A glutamine on one of the target's helices lies where the nanobody's CDR1, CDR2 and framework meet. The target is an Xcc1710-like domain-containing protein from a Pseudomonadota bacterium, possibly just one domain of it. All structures and binding changes here are computed from predicted interfaces, not measured.

Target sequence: MKLHEHIQRHMNLVSRYGPAGIEVNGMNHARPLILAPGFIHADWIAGPEQLTPESLAPLWPLDPRVVLVGATGVAVAGLKSLRSFLATRQVALEVMDLGAACRTYNVLAQEERQVVALLFPS

Starting nanobody: DVQLVESGGGLVQPGGSLRLSCAASGDISGVIIQGWYRQAPGKQRELVATIRGSGITYYADSVKGRFTISRDNAKNTVYLQMNSLRPEDTAVYYCNAAIDLSPDEMELYWGQGTLVTVSS

In silico complex, binder last:
């Protein structure tokens, strides 16, 4: 019995967001992260202007159907090529403020939708 | 500021029923979604059911048709009615609530859990 009991897995949910950042699993994140119900990747790119199909490589094993981009003041034009790329994989891209992304992520994750959030705290 | 307290757990025979309550104190006017989760010994915490502030519900496949989530806004209480209970439903049940504190702040609150044991 040395299997699943010592490797505890749980659904990742945003437990708090605010001026200090985004809290997940008791840890506050003041830097960009990739968040999914079973996956979290911090220390990623520096901001949404650096999003590329290459930077999204960690997402593909997660088999997302919806990708949320949460950032304050994000430039929509910088995301057009990414939206087109994701569309070729039948993945929807939704761009919104950070708070909206955290709230939408929690709802979709709790409803077992295949969601990945790309969150850019300030 | 918000606290969630579960109650209603206990020992019940297979095929029996139990109703769990999750009473909230504090200001919950900003509720986005509330839910019930469970964790059996040696297993990860899993979703059971959710209810949005709008009243839209969602159920995990393992409990569909047997469990019902509901909310009584006058009592600030969310219920989980559990029917046709099976030994595999044995777990500690936790409620949670995601609540908007302001336009720029949200917090997810968890209760302490209530034990449900289903055995003959």
């Amino acid at each position: 019995m040395k299997l699943h009991e010592h490797i505890q897995r749980h659904m990742n949910l945003v437990s708090r967001y605010g001026p200090a950042g985004i809290e997940v699993n008791g840890m506050n994140h003041a830097r960009p992260l990739i968040l999914a119900p079973g996956f979290i990747h911090a220390d990623w790119i520096a901001g949404p202007e650096q999003l590329t199909p290459e930077s999204l490589a960690p997402l593909w094993p997660l088999d997302p159907r919806v990708v949320l981009v949460g950032a304050t003041g994000v430039a929509v034009a910088g995301l057009k090529s990414l939206r087109s790329f994701l569309a070729t994989r039948q993945v929807a891209l939704e761009v919104m403020d950070l708070g909206a992304a955290c709230r939408t992520y929690n709802v979709l994750a709790q409803e077992e939708r295949q969601v990945v959030a790309l969150l850019f705290p300030s | 500021d918000v606290q969630l307290v579960e109650s209603g757990g206990g020992l019940v025979q297979p095929g029996g029923s139990l109703r769990l309550s999750c009473a909230a104190s504090g200001d919950i006017s900003g509720v986005i979604i509330q839910g019930w989760y469970r964790q059996a010994p040696g297993k990860q915490r899993e979703l059971v059911a959710t209810i949005r502030g709008s009243g839209i519900t969602y159920y995990a496949d393992s409990v569909k048709g047997r469990f019902t989530i509901s909310r009584d806004n006058a009592k600030n209480t969310v219920y989980l009615q559990m029917n046709s209970l099976r030994p595999e439903d044995t777990a500690v049940y936790y409620c949670n609530a995601a609540i908007d504190l302001s336009p720029d702040e949200m917090e997810l609150y968890w209760g302490q859990g209530t034990l449900v044991t289903v055995s003959s």

Numbering runs sequentially along each chain, not by an antibody scheme. The glutamine is Gln110, and it shares its helical surface with the target's Arg103, Val107 and Glu111. Nearby, the nanobody's CDR3 runs along a target strand, from Ser15 to Tyr17. Every mutation is in the nanobody and is made on the best design so far.

## Design 1: Y58W

Tyr58 in CDR2 lies against the target's Glu111 and Glu112 and hydrogen bonds to Glu112. With tryptophan in its place, the design ranks lower than the start. No reliable binding arrangement emerges, so the new contacts are unknown. Tryptophan is still aromatic, but it is bulkier and lacks the hydroxyl that probably reaches Glu112.

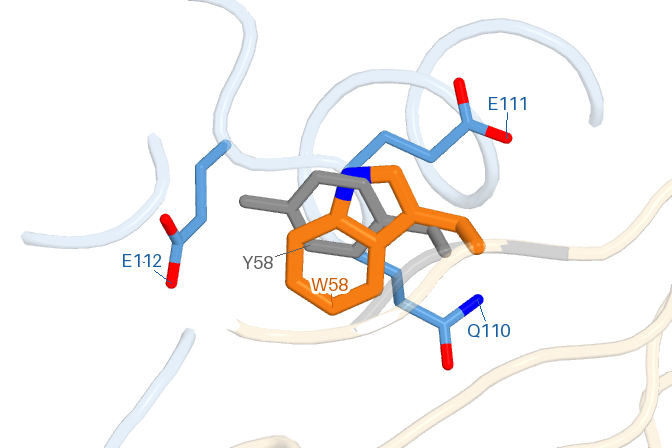
Y58W beside the target's Gln110, Glu111 and Glu112, with the old side chain gray, the new one orange and target residues blue. In every panel, a dashed line is a polar contact in that particular model; some don't hold up in repeat predictions, and the text doesn't count them.

## Design 2: L108T

Leu108 in CDR3 rests against the target's Leu13 and Ser15, and its backbone hydrogen bonds to that of Ser15. Threonine here makes the modelled interaction weaker, and the nanobody cannot be placed with confidence. Threonine can form the same backbone bond in principle, so the likelier loss is leucine's longer nonpolar side chain.

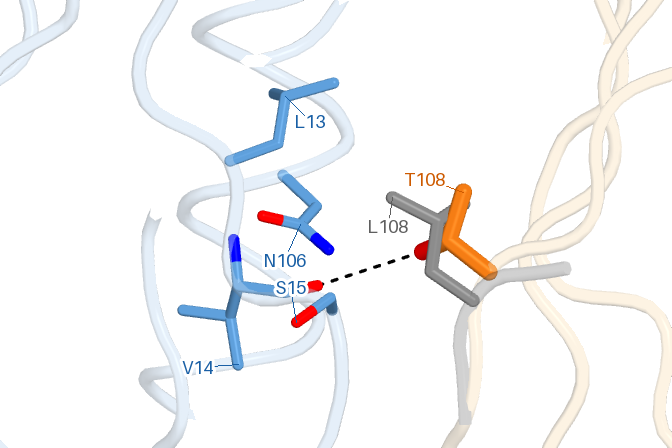
L108T with the target's Leu13, Val14, Ser15 and Asn106.

## Design 3: I33T

Ile33 in CDR1 touches the target's Val107 and Gln110. The threonine variant comes out far ahead in the prediction and becomes the best design so far. Thr33 hydrogen bonds to Gln110. Threonine keeps isoleucine's branched shape in a smaller form, and its hydroxyl probably suits the glutamine amide better than plain hydrocarbon does.

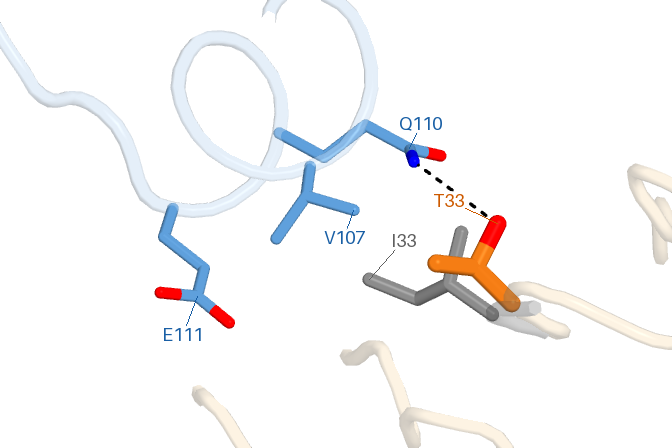
I33T with the target's Val107, Gln110 and Glu111.

## Design 4: Y58N

On the design carrying Thr33, asparagine replaces Tyr58, the ring that contacts the target's Glu111 and Glu112. This variant ranks far lower, and its placement is uncertain. Asparagine can hydrogen bond, but it is short and offers little surface. Taken with the tryptophan result, this suggests that the position needs both tyrosine's ring and its polar tip.

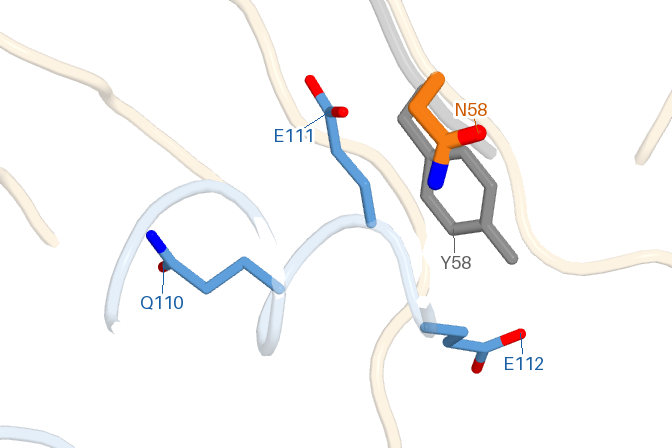
Y58N with the target's Gln110, Glu111 and Glu112.

## Design 5: R52K

Arg52 in CDR2 leans on the target's Val107 and forms a salt bridge with Glu111. Lysine keeps the positive charge, yet the design is expected to be a much weaker binder. The prediction settles on no dependable complex. Charge alone seems insufficient: arginine reaches farther, and its flat guanidinium group can hold a carboxylate with two hydrogen bonds.

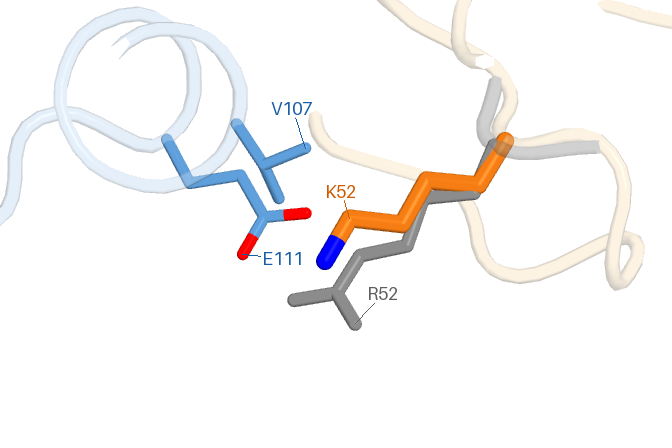
R52K, with the variant laid onto the earlier design's pose, beside the target's Val107 and Glu111.

## Design 6: T50I

Thr50 in CDR2 sits against the target's Gln110. Changing it to isoleucine makes the modelled interaction much weaker. Ile50 only grazes Gln110, and the losses spread: Thr33 gives up its hydrogen bond to Gln110, while the nanobody's Leu47 and Tyr58 no longer lie snugly against Glu112. The larger nonpolar side chain may pry apart a closely fitted polar region.

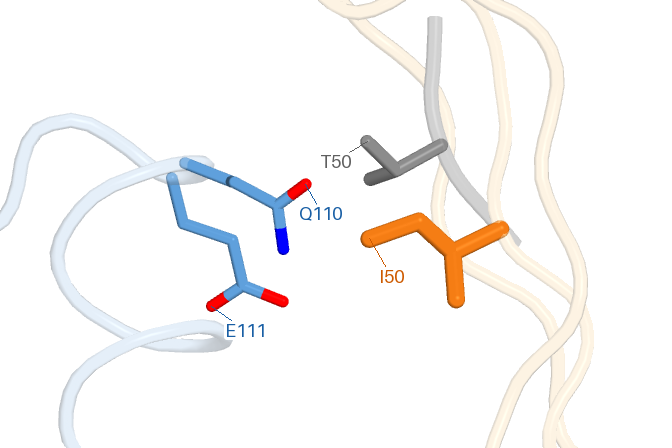
T50I with the target's Gln110 and Glu111.

## Design 7: P103E

The nanobody's Pro103, in CDR3, makes only glancing contact with the target's Tyr17 and Arg103. With glutamate there, the ranking is essentially unchanged, and the mutation is not kept. Glu103 is just as peripheral and forms no salt bridge with the arginine. An opposite charge nearby seems to add little unless the two groups actually meet.

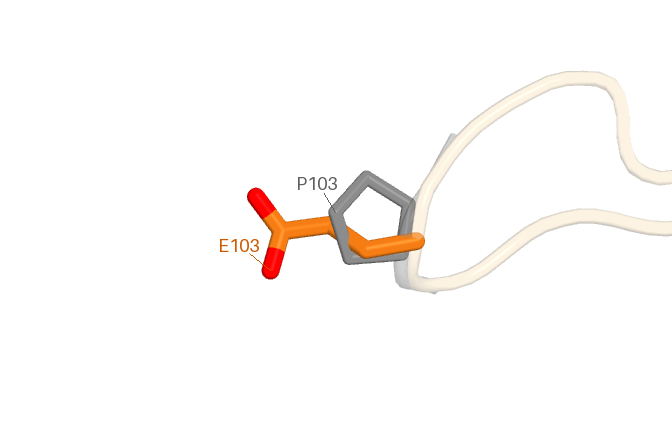
P103E, with no target residue close enough to be drawn.

## Design 8: L108D

Aspartate now replaces Leu108, which contacts the target's Leu13 and Ser15 at the edge of the strand. The design falls far behind in the prediction, with no trustworthy binding geometry. Like threonine, aspartate probably fails to supply leucine's nonpolar surface, and a charge is costly to shield from water beside Leu13.

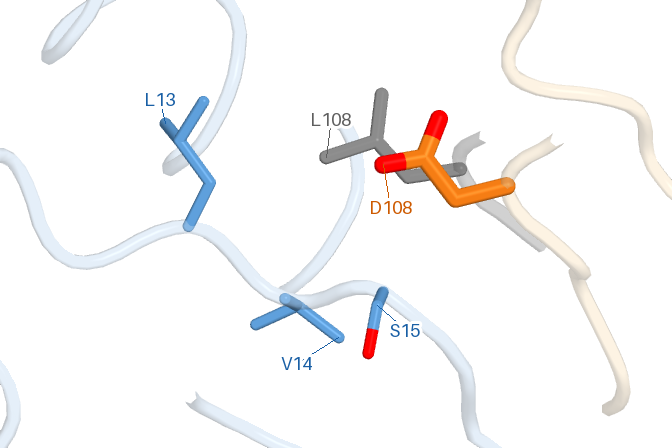
L108D with the target's Leu13, Val14 and Ser15.

## Design 9: R52P

Proline takes the place of Arg52, the partner of the target's Val107 and Glu111. The result is far inferior by the score, and how this variant would sit on the target is unclear. Proline cannot form the salt bridge and may distort CDR2. Since lysine also fares badly, the simplest reading is a need for arginine itself.

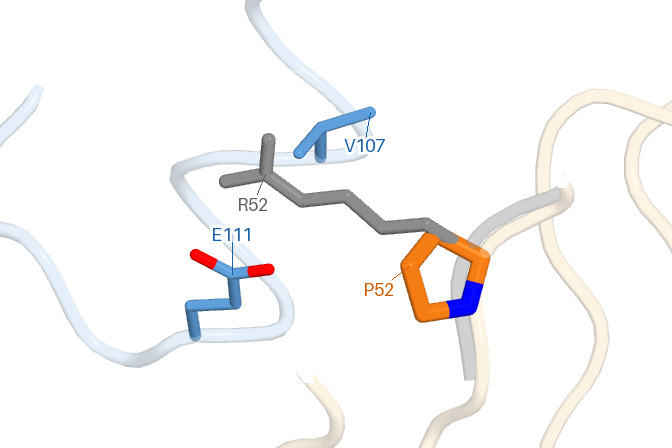
R52P, with the variant laid onto the earlier design's pose, beside the target's Val107 and Glu111.

## Design 10: M106F

Met106 in CDR3 touches the target's Val14 and Tyr17 and makes a backbone hydrogen bond with Tyr17. With phenylalanine, the modelled interaction gets stronger, and the mutation joins Thr33 in the best design so far. Phe106 keeps those contacts and also reaches the target's Cys102 and Arg103. Its broad ring appears to fill the space between strand and helix more completely.

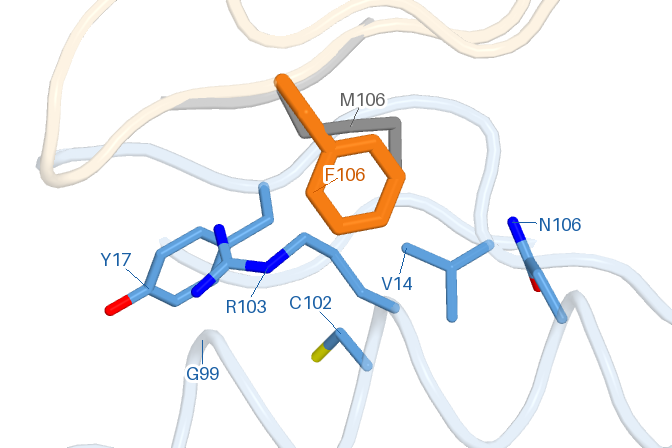
M106F with the target's Val14, Tyr17, Gly99, Cys102, Arg103 and Asn106.

## Design 11: D104E

Asp104 in CDR3 just brushes the target's Tyr17 and Gly18. Lengthening it to glutamate leaves the design about level in the prediction, so aspartate stays. Glu104 has the same faint contacts. Both acids probably face mostly into water, where an extra methylene matters little.

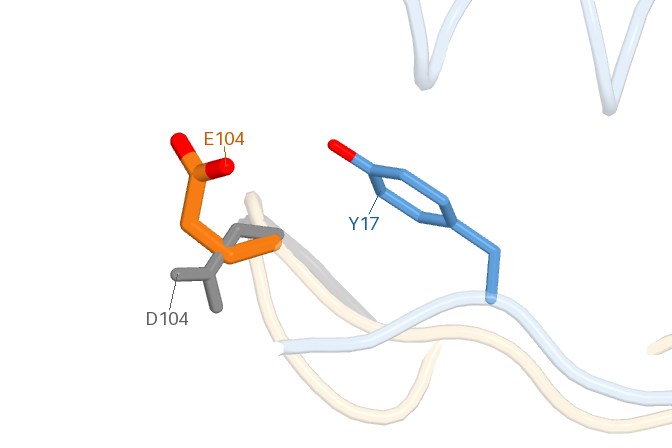
D104E with the target's Tyr17.

## Design 12: E107P

Glu107 in CDR3 lies along the target's Arg16 and forms a salt bridge with it. The proline variant is expected to be a far weaker binder, and the model finds no convincing way to dock it. Proline removes the charge and also constrains the backbone between Phe106 and Leu108, both of which hydrogen bond to the target strand. Either effect could be responsible.

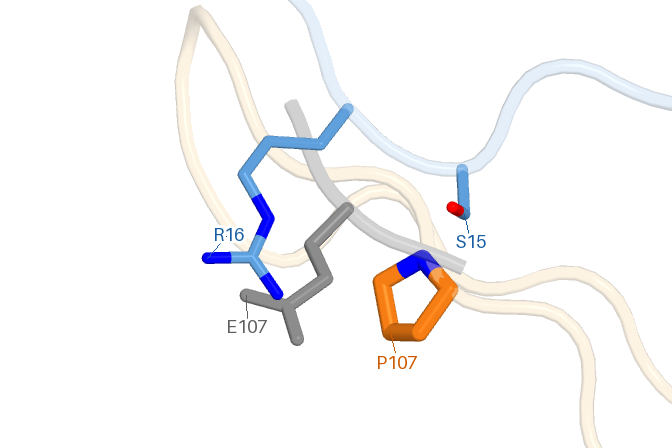
E107P with the target's Ser15 and Arg16.

## Design 13: F106D

Phe106, in contact with the target's Val14, Tyr17, Cys102 and Arg103, is changed to aspartate. This design ranks far below the best so far, and its position on the target is unresolved. Although Arg103 offers a positive charge, the recess accommodates methionine and phenylalanine and seems to need nonpolar bulk, which a small acid cannot provide.

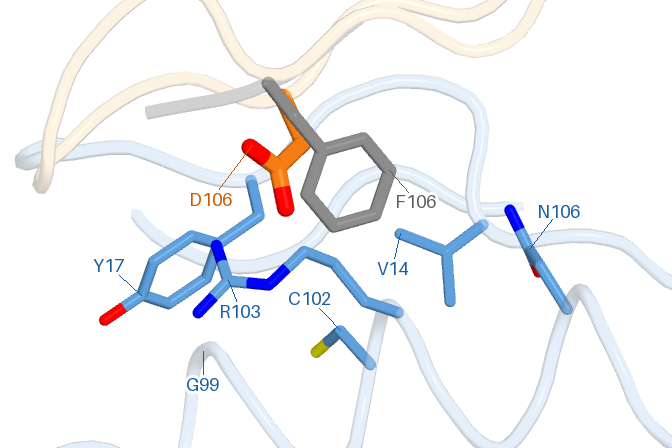
F106D, with the variant laid onto the earlier design's pose, among the target's Val14, Tyr17, Gly99, Cys102, Arg103 and Asn106.

## Design 14: D100T

Asp100 in CDR3 forms a salt bridge with the target's Arg103. With threonine substituted, the modelled interaction gets much weaker. Thr100 hardly reaches the arginine, and the salt bridge is gone. A neutral hydroxyl is apparently a poor stand-in for a well-placed carboxylate.

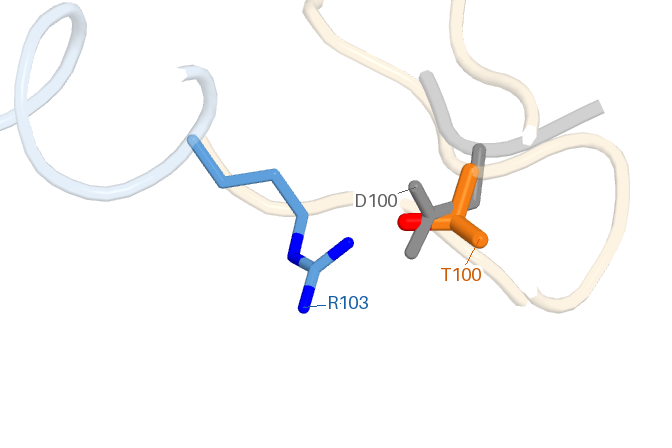
D100T with the target's Arg103.

## Design 15: D104W

Tryptophan replaces Asp104, which is in only slight contact with the target's Tyr17 and Gly18. The design comes out behind in the prediction. Trp104 merely skims the same residues, so the contacts do not explain the drop. Since glutamate is tolerated, the loop may prefer an acidic, water-loving residue to a large exposed ring.

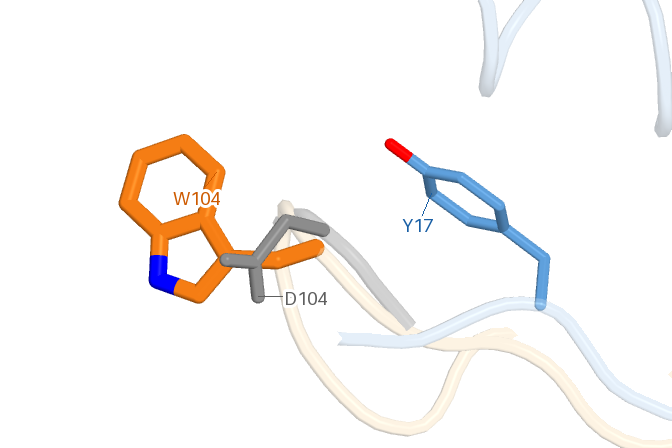
D104W with the target's Tyr17.

## Design 16: A98L

Ala98 in CDR3 has no consistent contact with the target. With leucine there, the design is expected to be a stronger binder and becomes the best so far, retaining Thr33 and Phe106. Leu98 rests against the target's Asn106. The longer side chain probably fills a gap that alanine leaves open, and even a polar residue such as asparagine offers surface for close packing.

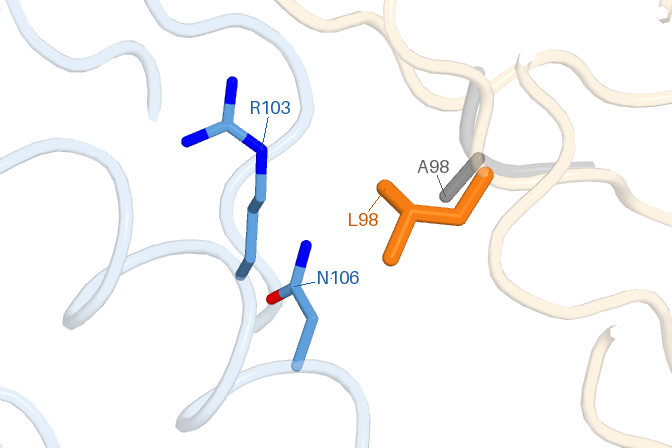
A98L with the target's Arg103 and Asn106.

## Design 17: F106V

On the design carrying Leu98, valine replaces Phe106 and its ring contacts with the target's Val14, Tyr17, Cys102 and Arg103. The variant ranks far lower. The nanobody shifts, and Val106 now touches the target's Ser15, making its backbone hydrogen bond there instead of at Tyr17.

In this new position, the nanobody's Tyr37 bonds to the backbone of Gln110, while its Leu47 touches Glu111 and makes a backbone hydrogen bond to Glu112. However, Ile32 loses the target's Arg103, and Thr33 and Thr50 both lose their hold on Gln110. Valine is nonpolar but probably too short to anchor the loop as methionine or phenylalanine can.

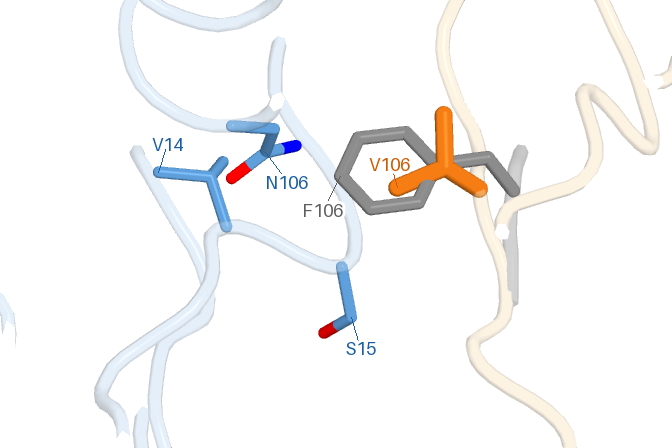
F106V, with the old binder laid onto the new pose, beside the target's Val14, Ser15 and Asn106.

## What the target asks of a binder

The best design overall combines I33T, M106F and A98L. It ranks far higher than the start, and its interface is predicted with confidence.

Final nanobody: DVQLVESGGGLVQPGGSLRLSCAASGDISGVITQGWYRQAPGKQRELVATIRGSGITYYADSVKGRFTISRDNAKNTVYLQMNSLRPEDTAVYYCNALIDLSPDEFELYWGQGTLVTVSS

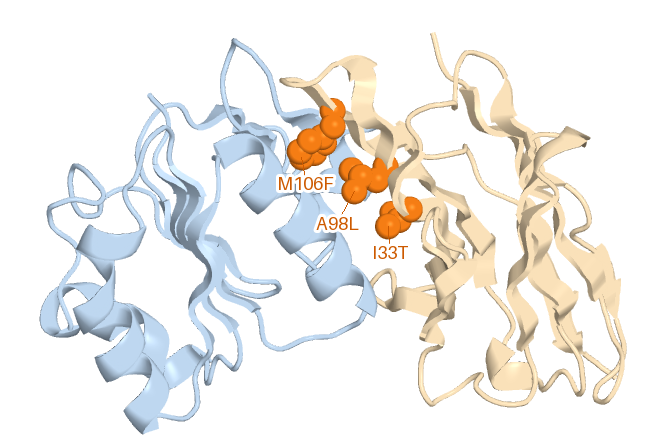
The whole final complex, with the target pale blue, the binder pale orange and the side chains that differ from the start as orange spheres.

Around the target's Gln110, the predictions favor a close-fitting polar setting. In the final design, the nanobody's Thr33, Tyr37 and Asn96 hydrogen bond to it, with Thr50 alongside. Threonine is preferred to isoleucine at both 33 and 50.

For the target's charged residues, they favor specific partners: Arg52 for Glu111, Tyr58 for Glu112, Asp100 for Arg103 and Glu107 for Arg16. Even a similar side chain, such as lysine at 52 or tryptophan at 58, ranks lower.

Along CDR3, they favor nonpolar side chains with enough reach: Leu98 against the target's Asn106, Phe106 between strand and helix, and Leu108 beside the target's Leu13, with backbone bonds to Ser15 and Tyr17 intact. The nanobody's positions 103 and 104 accept glutamate without predicted gain. The changes to avoid are short or acidic side chains at 106 and 108, proline at 52 or 107, tryptophan at 104, and any loss of the salt bridges.